User: The target is a bacterial metalloregulator of the ArsR/SmtB transcription factor family: MKGDAPPGPSCCPAPNTAQDLRPVEGREADEELAALAKAIAHPARVQILRILARKTSCICGDIVDELPLAQSTVSQHLKILKEAGLVRGEVDGPRVCYCIEPAALRRLKALVGGL

The starting binder is a nanobody, numbered sequentially along its chain: QVQLVESGGGSVQAGGSLRLSCAASGNTFILRMMGWFRQAPGKEREGVAALITGGGSTYYADSVKGRFTVSLDNAKNTVYLQMNSLKPEDTALYYCAALFFANPDYWDRADKYNYWGQGTQVTVSA

Predicted complex (target, then binder):
């Protein structure tokens, strides 16, 4: 499972399988869940997450081509997802590459499951 | 369990530079926001700079904007604070802190951060 990381920039991290044993109830868990839920509370952002989650690598370039939305609108949604920690965005030369943050998505699922 | 260890503090003359490091260990994959705070004797701890991991936004106190730069080396799990054009009023104990979720409104809220380092002293002489 451990491969040598290639030299140079990597848009998406290798999968991390370490278990997150933090509690899913309590004041801090509630604040975390609220922040994550607010970030996904838009159909376009759910669709972006589905697109990114089915990829095994970053999407570099025009994620806009997969959505019926203007580029400026998609960029606003991606910013919201990045600021919530659900999506990574890395500059790779003249373009930005996006990928899901798998640990954050797993955490969100666990927090919802704890309701 | 996350542990944060700061280093790079020291004494420098006004106008000089220092680079602080904060090495994170343990379950670092849960960290979504990392920040630097400072506390001068007799003052409240204040936010200095923060970043959201994964190529997210950076935040700076107005008093350090343009002089300090926060950055993250994911391969080393280390956050840096490059401090340039240092002034005597930058003298403080500097703390690294980490939050396990990202909320831009919390970047300078010490009461919201989950994990803290021990601090490293920065002293800037006139």
């Amino acid at each position: 499972m451990k491969g040598d990381a290639p030299p140079g920039p990597s848009c998406c991290p290798a999968p991390n399988t370490a278990q997150d044993l933090r509690p899913v109830e309590g004041r801090e868990a509630d604040e975390e869940l609220a922040a994550l839920a607010k970030a996904i509370a838009h159909p376009a952002r759910v669709q972006i997450l589905r697109i990114l989650a089915r990829k095994t690598s970053c999407i570099c370039g025009d994620i806009v081509d997969e959505l019926p939305l203007a580029q400026s609108t998609v960029s606003q949604h991606l910013k919201i997802l990045k600021e919530a920690g659900l999506v990574r965005g890395e500059v790779d030369g003249p373009r930005v590459c996006y990928c899901i943050e798998p640990a954050a998505l797993r955490r969100l699922k666990a927090l919802v499951g704890g309701l | 369990q996350v542990q944060l260890v700061e280093s790079g503090g020291g004494s420098v003359q006004a106008g000089g530079s220092l680079r602080l490091s904060c090495a994170a260990s343990g379950n670092t994959f849960i960290l979504r926001m990392m920040g630097w705070f400072r506390q001068a004797p007799g003052k409240e701890r204040e936010g200095v700079a923060a970043l959201i991991t994964g190529g997210g936004s950076t935040y700076y106190a107005d008093s350090v904007k343009g002089r300090f730069t926060v950055s993250l080396d994911n391969a080393k799990n280390t956050v840096y604070l490059q401090m340039n054009s240092l002034k005597p009023e930058d003298t403080a104990l500097y703390y690294c802190a980490a939050l396990f979720f990202a909320n831009p409104d919390y970047w300078d809220r010490a009461d919201k951060y989950n994990y803290w380092g021990q601090g490293t002293q920065v002293t800037v002489s006139a």

All structures and binding changes here are computed predictions, not measurements.

Binder Gly55 hydrogen-bonds through its backbone to target Lys82, Pro104 rests on target Glu83, and Tyr115 has no steady contact. If I introduce Gly55→Asn + Pro104→His + Tyr115→Glu, does predicted binding go down?

Advisor: Yes, it is predicted to drop, so the starting design stays. The variant cannot be placed reliably on the target, and no single mutation can be blamed.

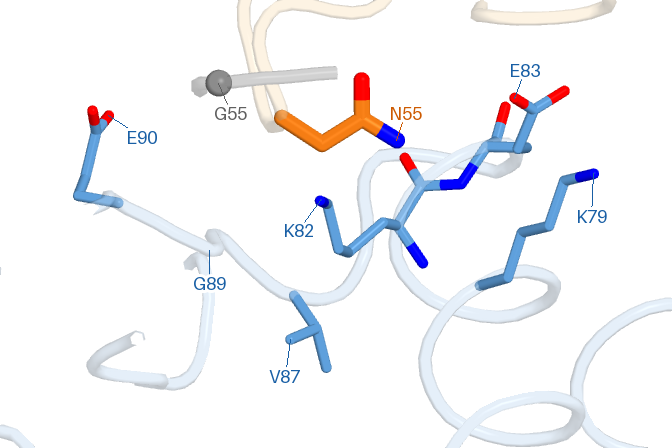
Gly55→Asn overlaid on the earlier pose near target Lys82 and Glu83, with the old side chain gray, the new orange and target residues blue. In every panel, a dashed line is a polar contact in that particular model; a bond that most other predictions lack is treated as absent in the text.

User: Gly54 in CDR2 shares a backbone hydrogen bond with target Gly89. By your estimate, does Gly54→Lys strengthen, weaken or preserve binding?

Advisor: Weakens, by this estimate, so it is dropped. No dependable pose emerges, but a long side chain may fit poorly where the backbones meet.

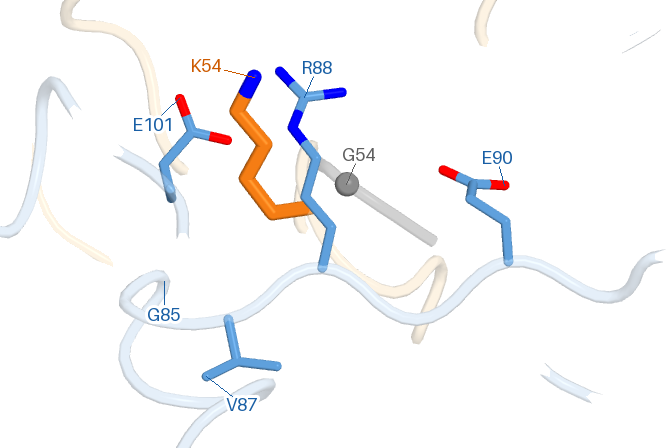
Gly54→Lys overlaid on the earlier pose near target Val87, Arg88 and Glu90.

User: Arg32 in CDR1 forms a salt bridge with target Glu101. Does Arg32→Leu strengthen predicted binding?

Advisor: No, modelled binding gets weaker, and Arg32 stays. The new contacts are uncertain, though leucine's inability to make polar side-chain interactions is a plausible cause.

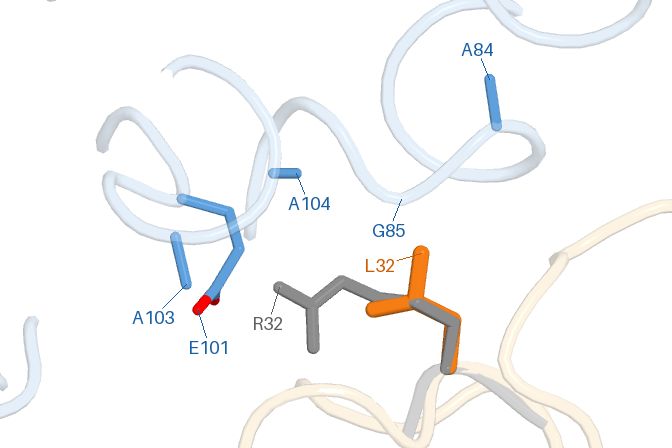
Arg32→Leu overlaid on the earlier pose near target Ala84 and Glu101.

User: Phe100 in CDR3 lies against target Arg22 and Glu32, Gly55 bonds to target Lys82, and Asp111 has no stable partner. Would Gly55→Ala + Phe100→Trp + Asp111→Glu give a stronger or weaker predicted binder?

Advisor: Neither; it is predicted to be comparable and is not kept. Ala55 touches target Lys82, while Trp100 meets target Arg22 and Pro23 and makes a backbone hydrogen bond to that arginine. Losing Gly54's bond to target Gly89 may offset these gains.

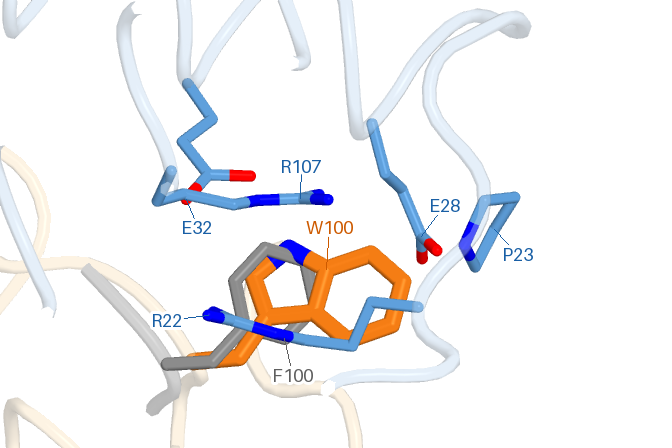
Phe100→Trp with target Arg22, Pro23 and Glu32.

User: Ser57 in CDR2 hydrogen-bonds to target Glu83. Is Ser57→Val predicted to be deleterious?

Advisor: No, the prediction is favorable, making this the best design so far. Val57 leans on target Lys82 and Phe29 gains contact with target Gln19, although Gly54's bond to target Gly89 is lost. In this pose, valine may suit the hydrocarbon stretch of the lysine.

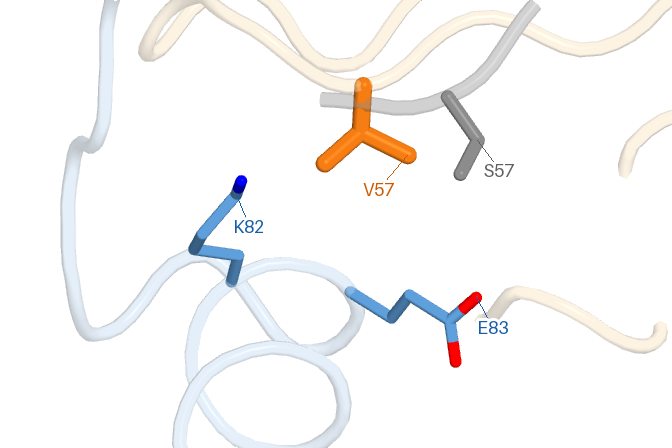
Ser57→Val with target Lys82 and Glu83.

User: Ile30 in CDR1 contacts target Arg22, and Gly55 now only grazes target Arg88, Gly89 and Glu90. Would you expect Ile30→Phe + Gly55→Ala to loosen the hold?

Advisor: No, the modelled hold tightens, and both are carried forward. Phe30 stays against target Arg22, and Ala55 reaches target Lys82. An aromatic ring can suit arginine's flat face and a methyl adds packing surface, but their contributions cannot be separated.

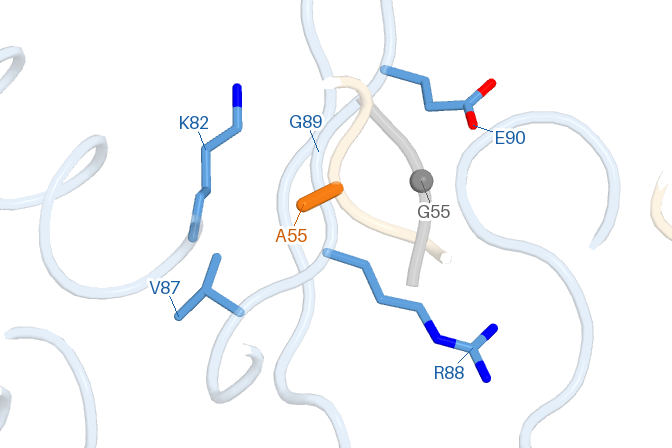
Gly55→Ala with target Lys82, Arg88 and Gly89.

User: Ile52 in CDR2 sits against target Glu83, while Asp108 in CDR3 makes no lasting contact. If I introduce Ile52→Thr + Asp108→Gly, does computed binding go down?

Advisor: Yes, it is predicted to drop sharply, and neither is kept. With no reliable pose, lost packing and a more flexible CDR3 are both possible causes.

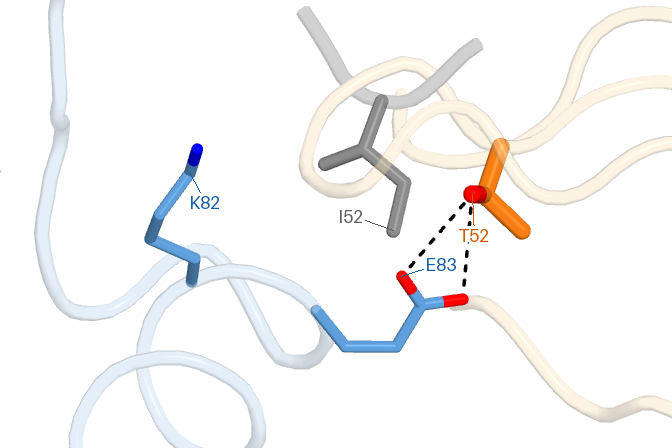
Ile52→Thr with target Lys82 and Glu83.

User: What is your estimate for Ile52→Thr alone, at that same contact with target Glu83?

Advisor: It weakens binding greatly, by this estimate, so Ile52 stays. The mutation is therefore harmful here even without Asp108→Gly. The pose is unresolved, but the smaller, more polar threonine may give up useful packing.

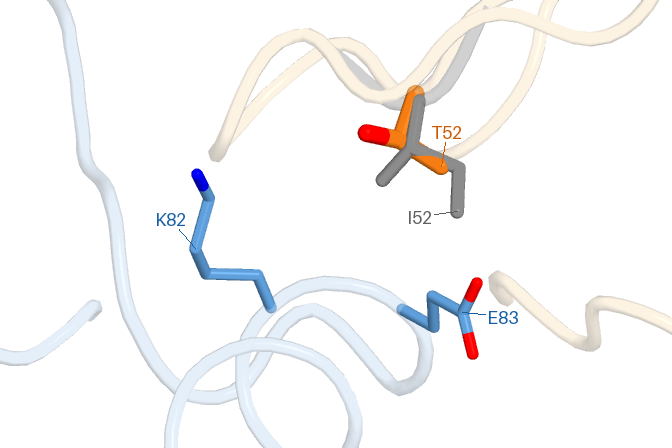
Ile52→Thr overlaid on the earlier pose near target Lys82 and Glu83.

User: Arg32 now just brushes target Glu101, Ala103 and Ala104. Phe100 contacts target Arg22, Glu28 and Glu32, with a backbone hydrogen bond to the arginine. Does Arg32→Ile + Phe100→Ile strengthen modelled binding?

Advisor: No, predicted binding gets far weaker, and both are discarded. No trustworthy arrangement emerges. Losing the charge, the broad ring or both could be responsible.

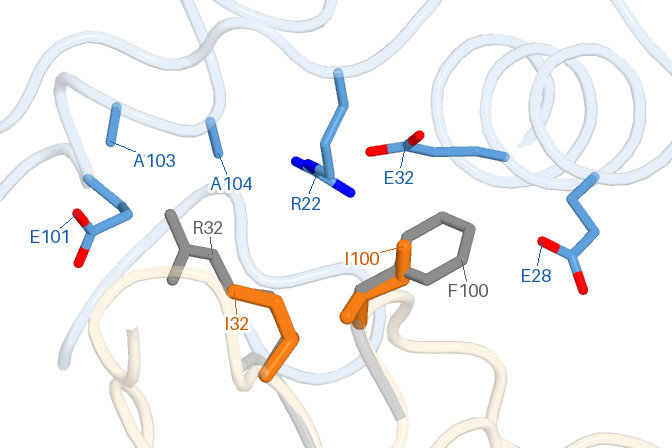
Arg32→Ile + Phe100→Ile overlaid on the earlier pose near target Arg22, Glu32 and Glu101.

User: Ile52 rests on target Glu83, and Gly54 skims target Arg88 and Gly89. With Ile52→Thr + Gly54→Asp, would you predict a stronger or weaker binder?

Advisor: Much weaker, as modelled, so the best design so far stands. Its placement is uncertain, and because Thr52 alone already does badly, the aspartate's effect is unknown.

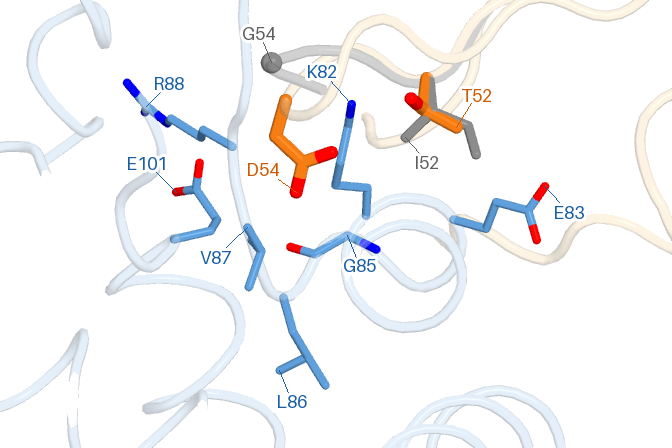
Ile52→Thr + Gly54→Asp overlaid on the earlier pose near target Glu83 and Arg88.

User: Asn114 in CDR3 hydrogen-bonds to target Glu28. Is Asn114→Lys expected to be deleterious?

Advisor: No, it is predicted to be neutral and is not adopted. Lys114 forms a salt bridge with target Glu28. Phe30 gains target Asp20, while Phe29 loses target Gln19 and Asp20. The charge pair may be worth little more than the hydrogen bond it replaces.

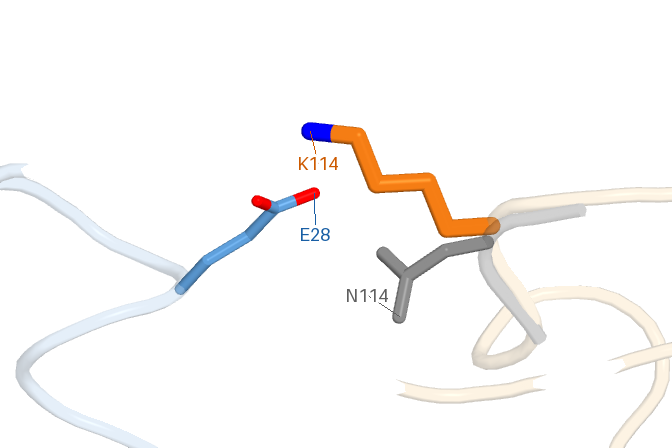
Asn114→Lys with target Glu28.

User: Phe29 in CDR1 lies along target loop residues Asn16, Ala18, Gln19 and Asp20, and Arg32 lightly touches the target around Glu101. Would you expect Phe29→Leu + Arg32→Asn to loosen the hold?

Advisor: Yes, the predicted hold loosens greatly, and neither is retained. There is no clear pose to interpret. Leucine may cover the loop less well, but the missing arginine could matter as much.

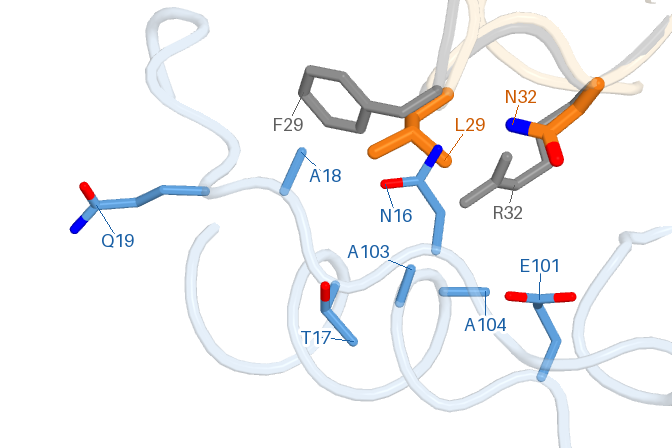
Phe29→Leu + Arg32→Asn overlaid on the earlier pose near target Asn16, Ala18 and Glu101.

User: Ile52 meets target Glu83, Phe100 meets target Arg22, Glu28 and Glu32, and Asp111 has no steady partner. If I introduce Ile52→Thr + Phe100→Trp + Asp111→Glu, does predicted binding go down?

Advisor: Yes, computed binding falls steeply, so all are dropped. The contacts are unreliable, but the result fits a Thr52 penalty that the other mutations fail to relieve.

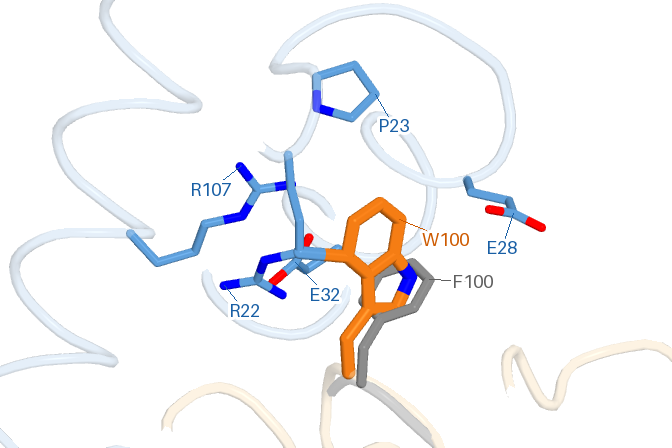
Phe100→Trp with target Arg22, Glu28 and Glu32.

User: Phe101 in CDR3 presses against target helix residues Glu31, Glu32 and Ala35, with Ile52 and Phe100 placed as before. By your estimate, does Ile52→Thr + Phe100→Trp + Phe101→Val strengthen, weaken or preserve binding?

Advisor: Strengthens, by this estimate, and all three enter the best design so far. The pose shifts. Thr52 touches and hydrogen-bonds to target Glu83, Trp100 covers target Arg22, Glu28 and Glu32, and Val101 meets target Glu32 and Ala35. Arg32 now bonds to the backbone of target Ala84, and Ala55 moves to target Lys79. Val57 loses target Lys82, and Phe29 loses target Gln19.

The smaller Val101 may let the binder settle where threonine's hydroxyl becomes useful, which would explain why Thr52 fares badly in every variant retaining Phe101. Val101 is not tested alone, however, so the credit belongs to the combination.

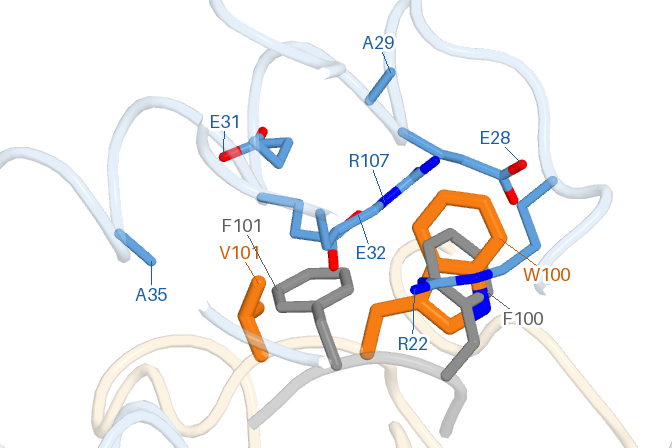
Phe100→Trp + Phe101→Val with target Arg22, Glu28, Glu32 and Ala35.

User: Phe29 now contacts target Asn16, Asp20 and Ala103, and Phe30 contacts target Arg22. Does Phe29→Ser + Phe30→Gln strengthen predicted binding?

Advisor: No, modelled binding gets much weaker, so both phenylalanines stay. No convincing pose is found. These polar side chains probably cannot replace the aromatic packing, though which ring matters more is unknown.

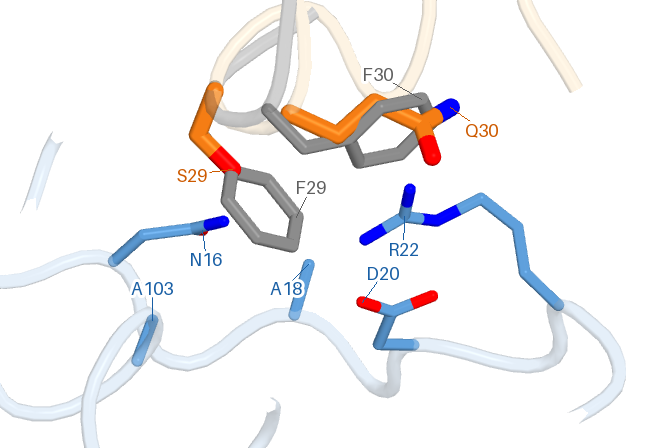
Phe29→Ser + Phe30→Gln overlaid on the earlier pose near target Asn16, Asp20 and Arg22.

User: Val57 now only grazes target Lys79 and Glu83. With Val57→Ser, would you predict a stronger or weaker binder?

Advisor: Stronger, as predicted, and it is kept. Ser57 regains its hydrogen bond to target Glu83. Valine seems useful only while it can reach target Lys82, whereas the shifted pose appears to suit a hydroxyl.

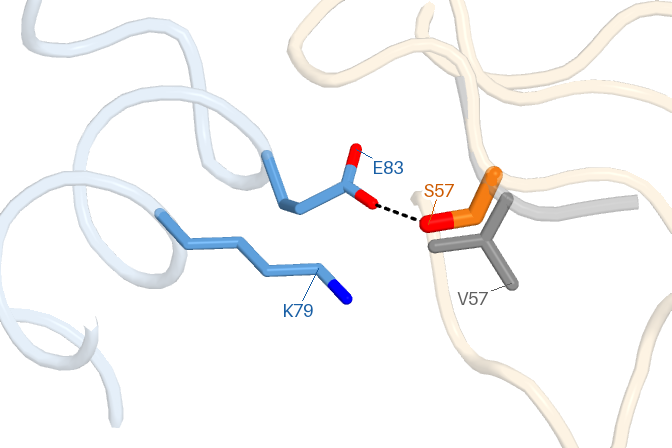
Val57→Ser with target Lys79 and Glu83.

User: Which design is best overall?

Advisor: It is this one: QVQLVESGGGSVQAGGSLRLSCAASGNTFFLRMMGWFRQAPGKEREGVAALTTGAGSTYYADSVKGRFTVSLDNAKNTVYLQMNSLKPEDTALYYCAALWVANPDYWDRADKYNYWGQGTQVTVSA

It carries Ile30→Phe + Ile52→Thr + Gly55→Ala + Phe100→Trp + Phe101→Val and is predicted to bind far better than the start, with moderate confidence in the interface.

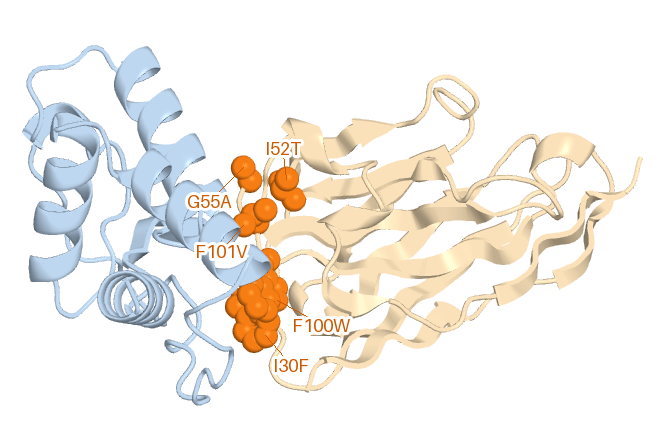
The final complex, with the target pale blue, the binder pale orange and side chains differing from the start as orange spheres.

User: What does this target want from a binder?

Advisor: The predictions favor aromatic side chains at binder positions 29, 30 and 100, covering the target's Asn16 to Arg22 loop and the nearby helix. Around target Glu83 they favor small residues, with hydroxyls from Thr52 and Ser57 and packing from Ala55. That preference depends on the pose, since Thr52 succeeds only alongside Trp100 and the compact Val101.

Polar contacts complete the modelled interface. Arg32 bonds to the backbone of target Ala84, Tyr106 and Lys112 engage target Glu31, and Asn114 bonds to target Glu28, although no variant tests positions 106 or 112.

The predictions argue against replacing binder Arg32, putting lysine at position 54, making both CDR1 phenylalanines polar, or introducing Thr52 while the bulky Phe101 remains.